The starting design is an antibody Fv that sits against a largely helical surface of a DUF3263 domain-containing protein from Rhodococcus, with both chains closing around a target loop.

Target sequence: MRRPAPARRYTAYSGFAGIRLREERELVTFAARWYPFGGASAEDIMLTFGLQPSLYYTRLGHVLDHHTSNELGVSPEMHSLLRKRCRVHRCR

Starting design: VH: EVQLQQSGPELEKPGASVKISCKASGYSLTDEAVNWVKQSNGKSLEWIGNIIPIIDKISYNQKFKGRATLTVDKSSSTAYMQLKSLTSEDSAVYYCARAGGPKKPKFYWGQGTTLTVSS VL: DIQMTQSPASLSASVGETVTITCRASKNIGNALAWYQQKQGKSPQLLVYNANRLAEGVPSRFSGSGSGTQFSLKINSLQPEDFGSYYCQHVDVFSWTFGGGTKLEIK

Computed backbone of the complex, before any changes:
Amino acid sequence: MRRPAPARRYTAYSGFAGIRLREERELVTFAARWYPFGGASAEDIMLTFGLQPSLYYTRLGHVLDHHTSNELGVSPEMHSLLRKRCRVHRCR
Amino acid sequence: EVQLQQSGPELEKPGASVKISCKASGYSLTDEAVNWVKQSNGKSLEWIGNIIPIIDKISYNQKFKGRATLTVDKSSSTAYMQLKSLTSEDSAVYYCARAGGPKKPKFYWGQGTTLTVSS
Amino acid sequence: DIQMTQSPASLSASVGETVTITCRASKNIGNALAWYQQKQGKSPQLLVYNANRLAEGVPSRFSGSGSGTQFSLKINSLQPEDFGSYYCQHVDVFSWTFGGGTKLEIK
């Protein structure tokens, strides 16, 4: 029967989870930065993430659906605004 | 092309109220923020506040809180800024502005509304 | 509570010169800064957004730089149509703050 991993391995898992959340926060932080200007251009999205806009908004919407504003480091109002913008772009 | 058309010049007495309109034309008013700005003496710019219809949020510069009221009528694509208890210090040009543009960021500014407050 | 300190307040220059206008934020604002040009009797026009991106239709002789607390607008090879007033702005979705402005006049 397998025994629980040592505490040292748990620290490695926390680092891995932190890396993924950091990447997801970067997506959200980028979107929040551009929101007051009407959103990022397709060119800026490609240069930053290597994504076409449709895939960018799909991933952004998924992140916003699965994380709280606190986890993502944005205000509840910004979280709501970004989700609503993603809905508009998904229906295109 | 999107244009923001503001109501015409206003002449008021101290203590009165004024309501300035900002109508979008060539494009319906979106759920984006509508910002209001005061320009005094043709130079200093002060943000009054904004209204964000999609989340029902209104934010005010503390200097104007309690005197300014921001509203939106989506059916007419018109935003309004009401300013009460006018003094001569309220004499200025007032602008509405909003972000937009389907491809690149733009700020659309109204043409400005001149308010003169004198006895 | 963000304060924007813009300098100089006025500037005289000749056509063909290069000028630089600076703006300092009282707190770190990242790249949340815009630059505007305003001609007398007209509404402000966006020149630069997100600190260093040119707005649509803005000539490449304009450039924005900086991040955090210190920002600059540079105009290379000044043209007659570039004279007017310039403003920096901290842009947040729930609040705007403007610098005091710079009047650029022909020498």

All structures and binding changes here are computed predictions, not measurements. Binder residues carry H: or L: for the heavy or light chain and are numbered sequentially along each; unprefixed residues are the target's.

Phe37 lies among H:Ala99, H:Pro105, H:Phe107, L:Tyr49 and L:Val91, while Trp34 rests against L:Tyr49 and L:Asn50. CDR-H2 and CDR-L3 reach the helical face bearing Glu77, Met78, Leu81 and Lys84. Salt bridges join H:Glu32 to Arg85 and L:Arg53 to Asp44.

Candidate 1 combines H:p.Glu32Gln and H:p.Lys106Gly, for a predicted gain over the start. In CDR-H1, neutral glutamine gives up the Arg85 salt bridge and only grazes Gly38 and Arg85. In CDR-H3, lysine had brushed Phe37, whereas glycine forms a backbone-to-backbone hydrogen bond with it. L:Asn50 also settles against Phe37. Glycine may let the main chain approach more closely, though neither substitution is tested alone. This becomes the running best.

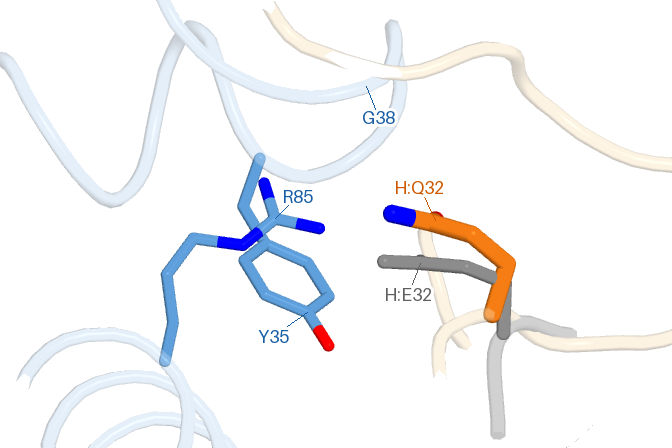
H:p.Glu32Gln is shown with Tyr35, Gly38 and Arg85, the old side chain in gray, the new in orange and target residues in blue. Each close-up shows one of several predicted models, with close polar atoms joined by dashes; the discussion ignores those that don't recur across predictions.

Candidate 2, with L:p.Arg53Ser and L:p.Val93Ile, is predicted to bind worse. In CDR-L2, arginine lay against Trp34 and paired with Asp44; short, uncharged serine keeps only a faint touch on Trp34. In CDR-L3, isoleucine retains valine's contact with Tyr35 but loses Met78 and Leu81, despite being larger. Either change could be responsible, and neither is kept.

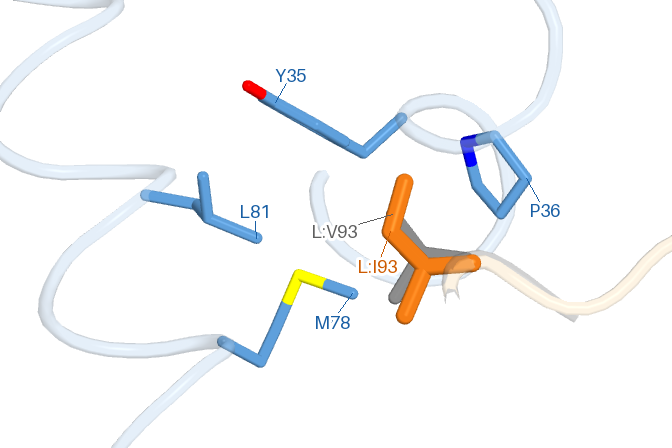
L:p.Val93Ile is shown with Tyr35, Pro36, Met78 and Leu81.

Candidate 3 carries H:p.Asp31Leu and underperforms in silico. This CDR-H1 aspartate only skimmed Tyr35 and Arg85. Leucine meets Val88 and makes a backbone hydrogen bond to Tyr35, while H:Ile52 reaches Leu81 and H:Lys57 pairs with Glu77. The added contacts do not explain the loss; removing a negative charge near Arg85 might. Aspartate stays.

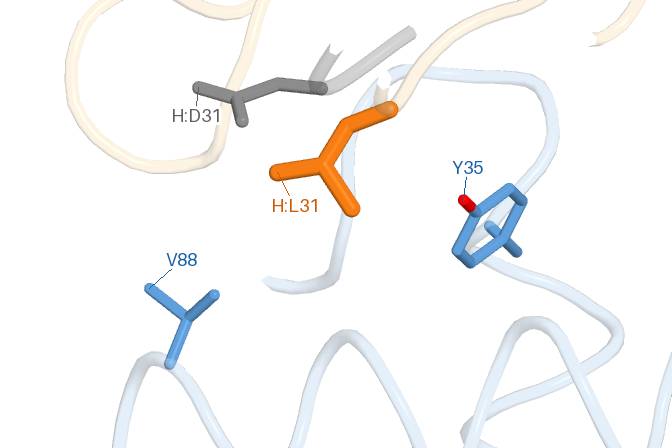
H:p.Asp31Leu appears beside Tyr35 and Val88.

Candidate 4 brings together H:p.Gly101Tyr, H:p.Phe107Trp and L:p.Arg53Lys, and the predicted loss is large. Previously H:Gly101 grazed Gly38, H:Phe107 leaned on Phe37, and L:Arg53 engaged Trp34 and Asp44. The variant cannot be placed reliably on the target, so its contacts are unknown. Bulkier aromatics could crowd CDR-H3, and lysine lacks arginine's flat guanidinium group, but both explanations are conjecture. The set is discarded.

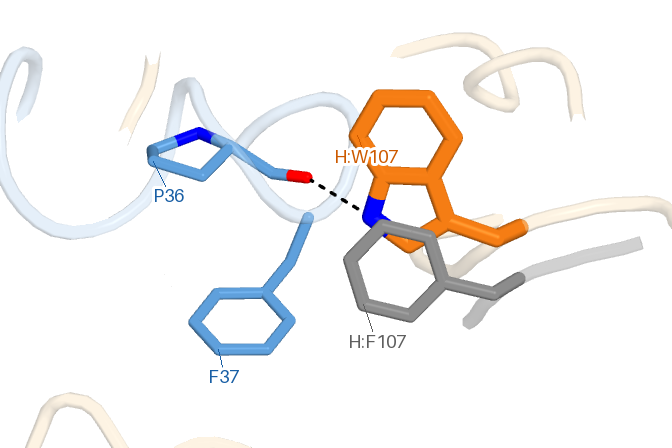
H:p.Phe107Trp is drawn with Pro36 and Phe37.

Candidate 5, L:p.Phe94Asn, is predicted to be harmless but no improvement. The CDR-L3 ring covered Glu77 and Leu81, and asparagine instead hydrogen-bonds to Glu77. Elsewhere H:Asp31 meets Val88, H:Gln32 hydrogen-bonds to Arg85, and H:Lys57 forms a salt bridge with Glu77. The new interactions seem to offset the lost packing, and the running best is unchanged.

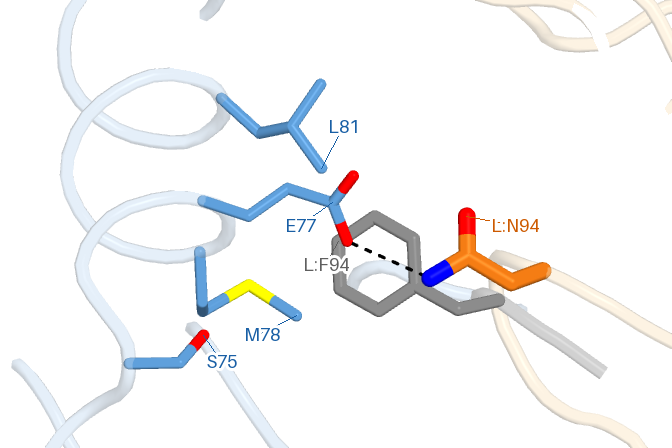
L:p.Phe94Asn is shown with Ser75, Glu77, Met78 and Leu81.

Candidate 6 introduces H:p.Lys103Gly and outperforms the running best in silico. The CDR-H3 lysine had no lasting contact with the target. Glycine lightly touches Ala40 and Ser41, and neighbouring H:Pro102 now rests on Arg85. Shedding a long, charged side chain with no partner probably helps the loop settle against the target. The substitution is carried forward.

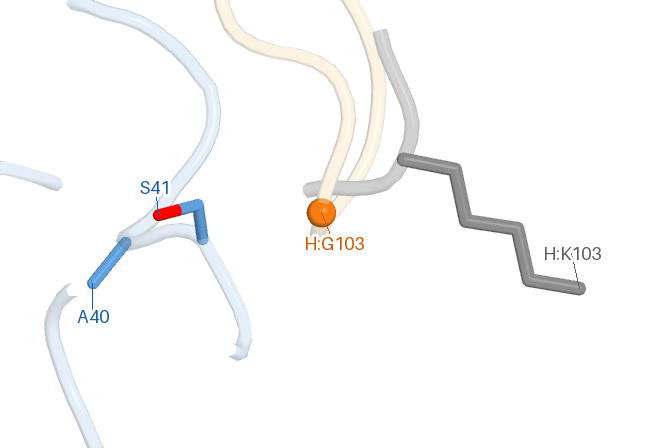
H:p.Lys103Gly appears with Ala40 and Ser41.

Candidate 7 pairs L:p.Asn31Arg with L:p.Val93Thr and is predicted to bind better. Local contacts hardly change: arginine in CDR-L1 brushes Phe37 as asparagine did, and threonine sits on Tyr35 and Met78 as valine did. Threonine preserves the branched shape while exchanging a methyl for a hydroxyl. Over in CDR-H2, H:Ile52 gains contact with Leu81 and H:Ile55 with Ser80, suggesting a small shift in seating. Both substitutions enter the running best.

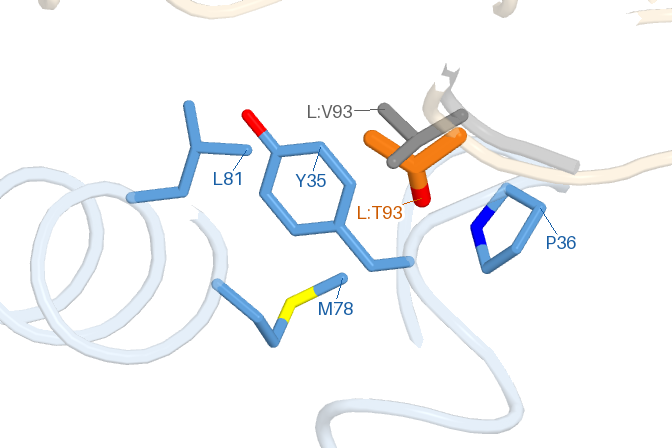
L:p.Val93Thr is drawn with Tyr35, Pro36, Met78 and Leu81.

Candidate 8 carries H:p.Gln32His, H:p.Gly103Arg and L:p.Leu33Gln, which leave predicted binding about level. Histidine keeps only the Arg85 part of glutamine's light contacts. Arginine loses the backbone hydrogen bond that H:Gly103 now makes with Ala40, and L:Gln33 skims Phe37 just as leucine did. H:Asp31 also loses its Tyr35 hydrogen bond and Arg85 salt bridge, and H:Pro102 leaves Arg85. Why these losses cost so little is unclear. None of the substitutions is adopted.

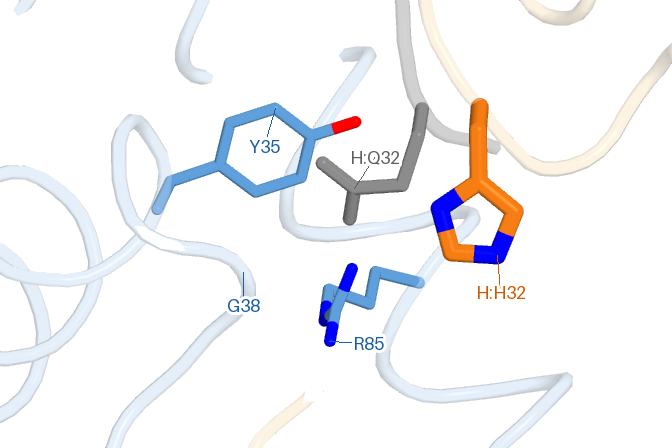
H:p.Gln32His is shown with Tyr35, Gly38 and Arg85.

Candidate 9, with H:p.Leu29Phe and H:p.Pro102Gly, is neutral in silico. Neither leucine nor phenylalanine at this CDR-H1 position steadily engages the target. Glycine abandons proline's packing against Arg85 and His89, and L:Phe94 slips off Leu81. Those contacts appear dispensable, unless the new phenylalanine compensates indirectly. The running best stands.

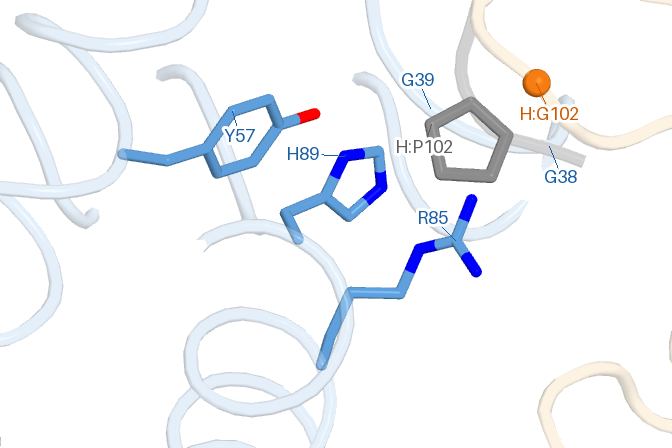
H:p.Pro102Gly appears with Gly38, Gly39, Tyr57, Arg85 and His89.

Candidate 10 combines H:p.Asp31Arg and L:p.Tyr49Ser and is predicted to be very harmful. In the running best, H:Asp31 pairs with Arg85 and hydrogen-bonds through its backbone to Tyr35, while the framework residue L:Tyr49 lies against Trp34 and Phe37. No trustworthy arrangement emerges for the variant. Arginine would put like charges together, and serine would remove an aromatic surface beside the target's rings, so either could be at fault. Both are dropped.

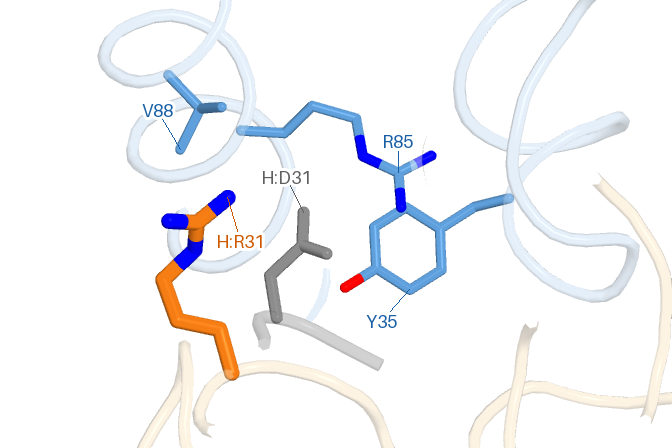
H:p.Asp31Arg is shown with Tyr35, Arg85 and Val88, the variant laid onto the earlier design's pose.

Candidate 11 makes L:p.Ala32Leu, with no appreciable change in predicted binding. Alanine in CDR-L1 scarcely reached Phe37, and the longer leucine lies against it. The ring is already well surrounded, which may be why more nonpolar surface adds little. Alanine remains.

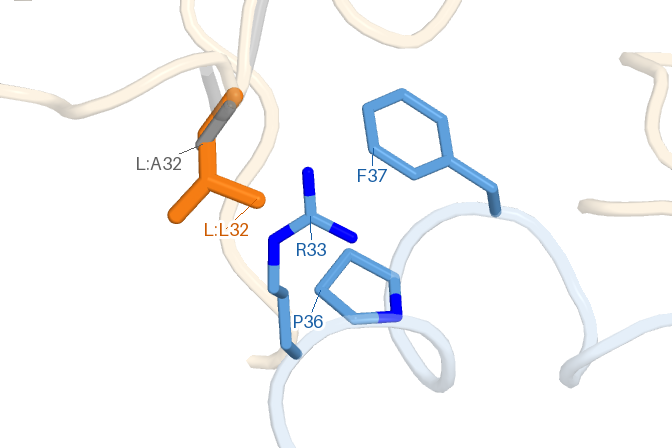
L:p.Ala32Leu is drawn with Arg33, Pro36 and Phe37.

Candidate 12 joins H:p.Leu29Phe, H:p.Pro105Gly and L:p.Leu33Val, a combination predicted to be helpful. H:Phe29, like leucine, has no stable target contact, and the other two positions only graze Phe37 before and after. H:Pro102 loses Arg85 and His89, and L:Phe94 loses Leu81, so contacts do not account for the gain. Exchanging rigid proline for glycine may relax CDR-H3, and the others may adjust packing within the Fv, but none can be credited alone. All three join the running best.

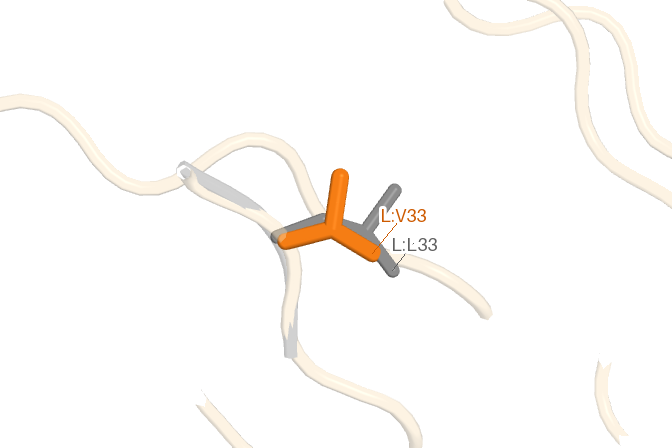
L:p.Leu33Val is shown with no target residue near enough to draw.

Candidate 13, the reversion L:p.Thr93Val, gives a predicted loss. Valine keeps threonine's contacts with Tyr35 and Met78 and adds Pro36, while H:Ile55 gains Lys84. This isolates a preference for threonine and suggests that it contributed in candidate 7. Its hydroxyl may suit a partly exposed site, although the contacts show no hydrogen bond to explain the advantage. Threonine is retained.

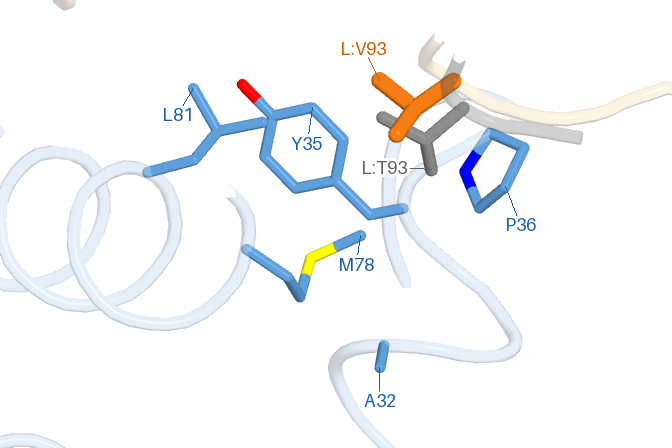
L:p.Thr93Val appears with the target's Ala32, Tyr35, Pro36, Met78 and Leu81.

Candidate 14 carries H:p.Gln32Tyr, H:p.Ile54Val and H:p.Gly103Leu, and is predicted to bind far worse. Tyrosine presses on Phe37 and Gly38, where glutamine made only glancing contacts. In CDR-H2, isoleucine's packing and backbone hydrogen bond with Lys84 vanish, and valine meets Tyr35 instead. Leucine loses glycine's light touch on Gly39 and Ser41. H:Ile55 also leaves Ser80, L:Val91 leaves Pro36, and L:Phe94 leaves Met78. Such widespread changes suggest that the whole Fv has shifted, with no single substitution identifiable as the cause. None is kept.

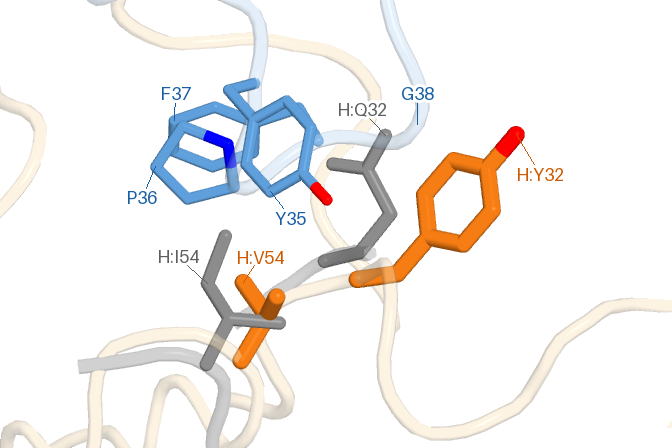
H:p.Ile54Val and H:p.Gln32Tyr are shown with Tyr35, Pro36, Phe37 and Gly38, the old binder laid onto the new pose.

Candidate 15 repeats L:p.Ala32Leu on the updated running best and is predicted to bind about equally well. Leucine again turns a faint touch on Phe37 into real packing. The same outcome in two backgrounds suggests room for a larger side chain but little reward for it. Alanine stays.

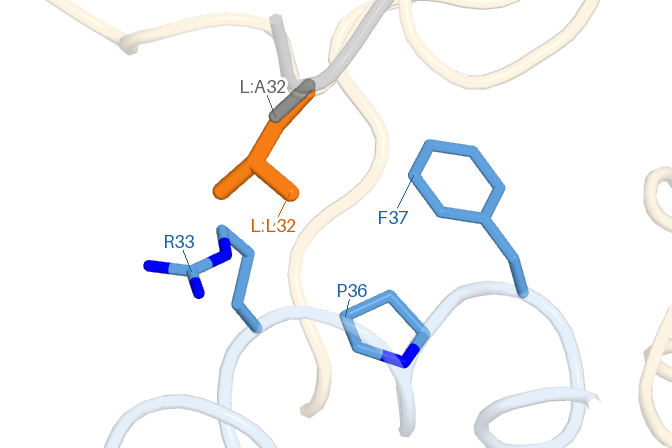
L:p.Ala32Leu is shown beside Arg33, Pro36 and Phe37.

Candidate 16 makes H:p.Ile55Arg and underperforms severely in silico. The CDR-H2 isoleucine lay across Ser80 and Leu81. Arginine hydrogen-bonds to Ser80 but gives up that packing and brings a positive charge close to Lys84. Repulsion and lost nonpolar contact probably outweigh both the new bond and the return of L:Phe94 to Leu81. The substitution is rejected.

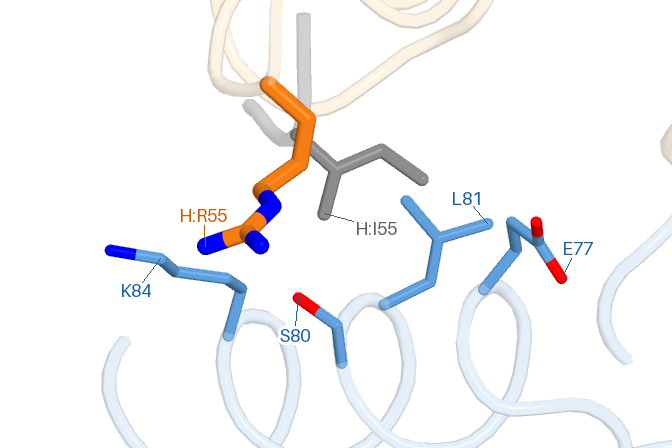
H:p.Ile55Arg is drawn with Glu77, Ser80, Leu81 and Lys84.

The overall best is candidate 12, which has a confidently modelled interface and is predicted to bind far better than the start. It carries H:p.Leu29Phe, H:p.Glu32Gln, H:p.Lys103Gly, H:p.Pro105Gly, H:p.Lys106Gly, L:p.Asn31Arg, L:p.Leu33Val and L:p.Val93Thr.

Final design: VH: EVQLQQSGPELEKPGASVKISCKASGYSFTDQAVNWVKQSNGKSLEWIGNIIPIIDKISYNQKFKGRATLTVDKSSSTAYMQLKSLTSEDSAVYYCARAGGPGKGGFYWGQGTTLTVSS VL: DIQMTQSPASLSASVGETVTITCRASKNIGRAVAWYQQKQGKSPQLLVYNANRLAEGVPSRFSGSGSGTQFSLKINSLQPEDFGSYYCQHVDTFSWTFGGGTKLEIK

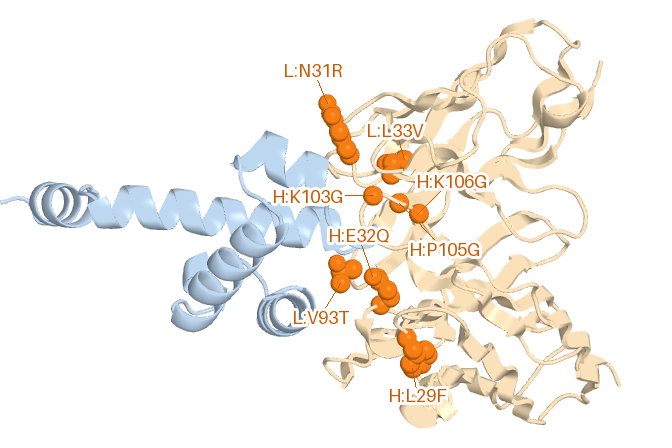
The whole final complex is shown with the target in pale blue, the binder in pale orange and side chains that differ from the start as orange spheres.

For this target, the predictions favor aromatic and compact nonpolar side chains around the stretch from Trp34 to Phe37, supplied by L:Tyr49, L:Val91 and H:Ala99. Alongside them, L:Asn50 and L:Arg53 cover Trp34 while making polar links to Arg33 and Asp44, respectively. On the helical face, they favor nonpolar packing from H:Ile52, H:Ile54 and especially H:Ile55 against Ser80, Leu81 and Lys84. They also prefer acidic H:Asp31 near Arg85, small polar L:Thr93 against Tyr35 and Met78, and a glycine-rich CDR-H3, where H:Gly103 has the clearest individual support. L:Phe94 and L:Ala32 tolerate the replacements tried.

The predictions argue against positive charge beside Lys84 and against losing the acid at H:Asp31. Less certainly, since those substitutions came in combinations, they discourage trimming L:Tyr49 or L:Arg53 to serine and adding large aromatics near Phe37 and Gly38. Extra contacts alone are a poor guide, as several candidates gain them with no predicted benefit.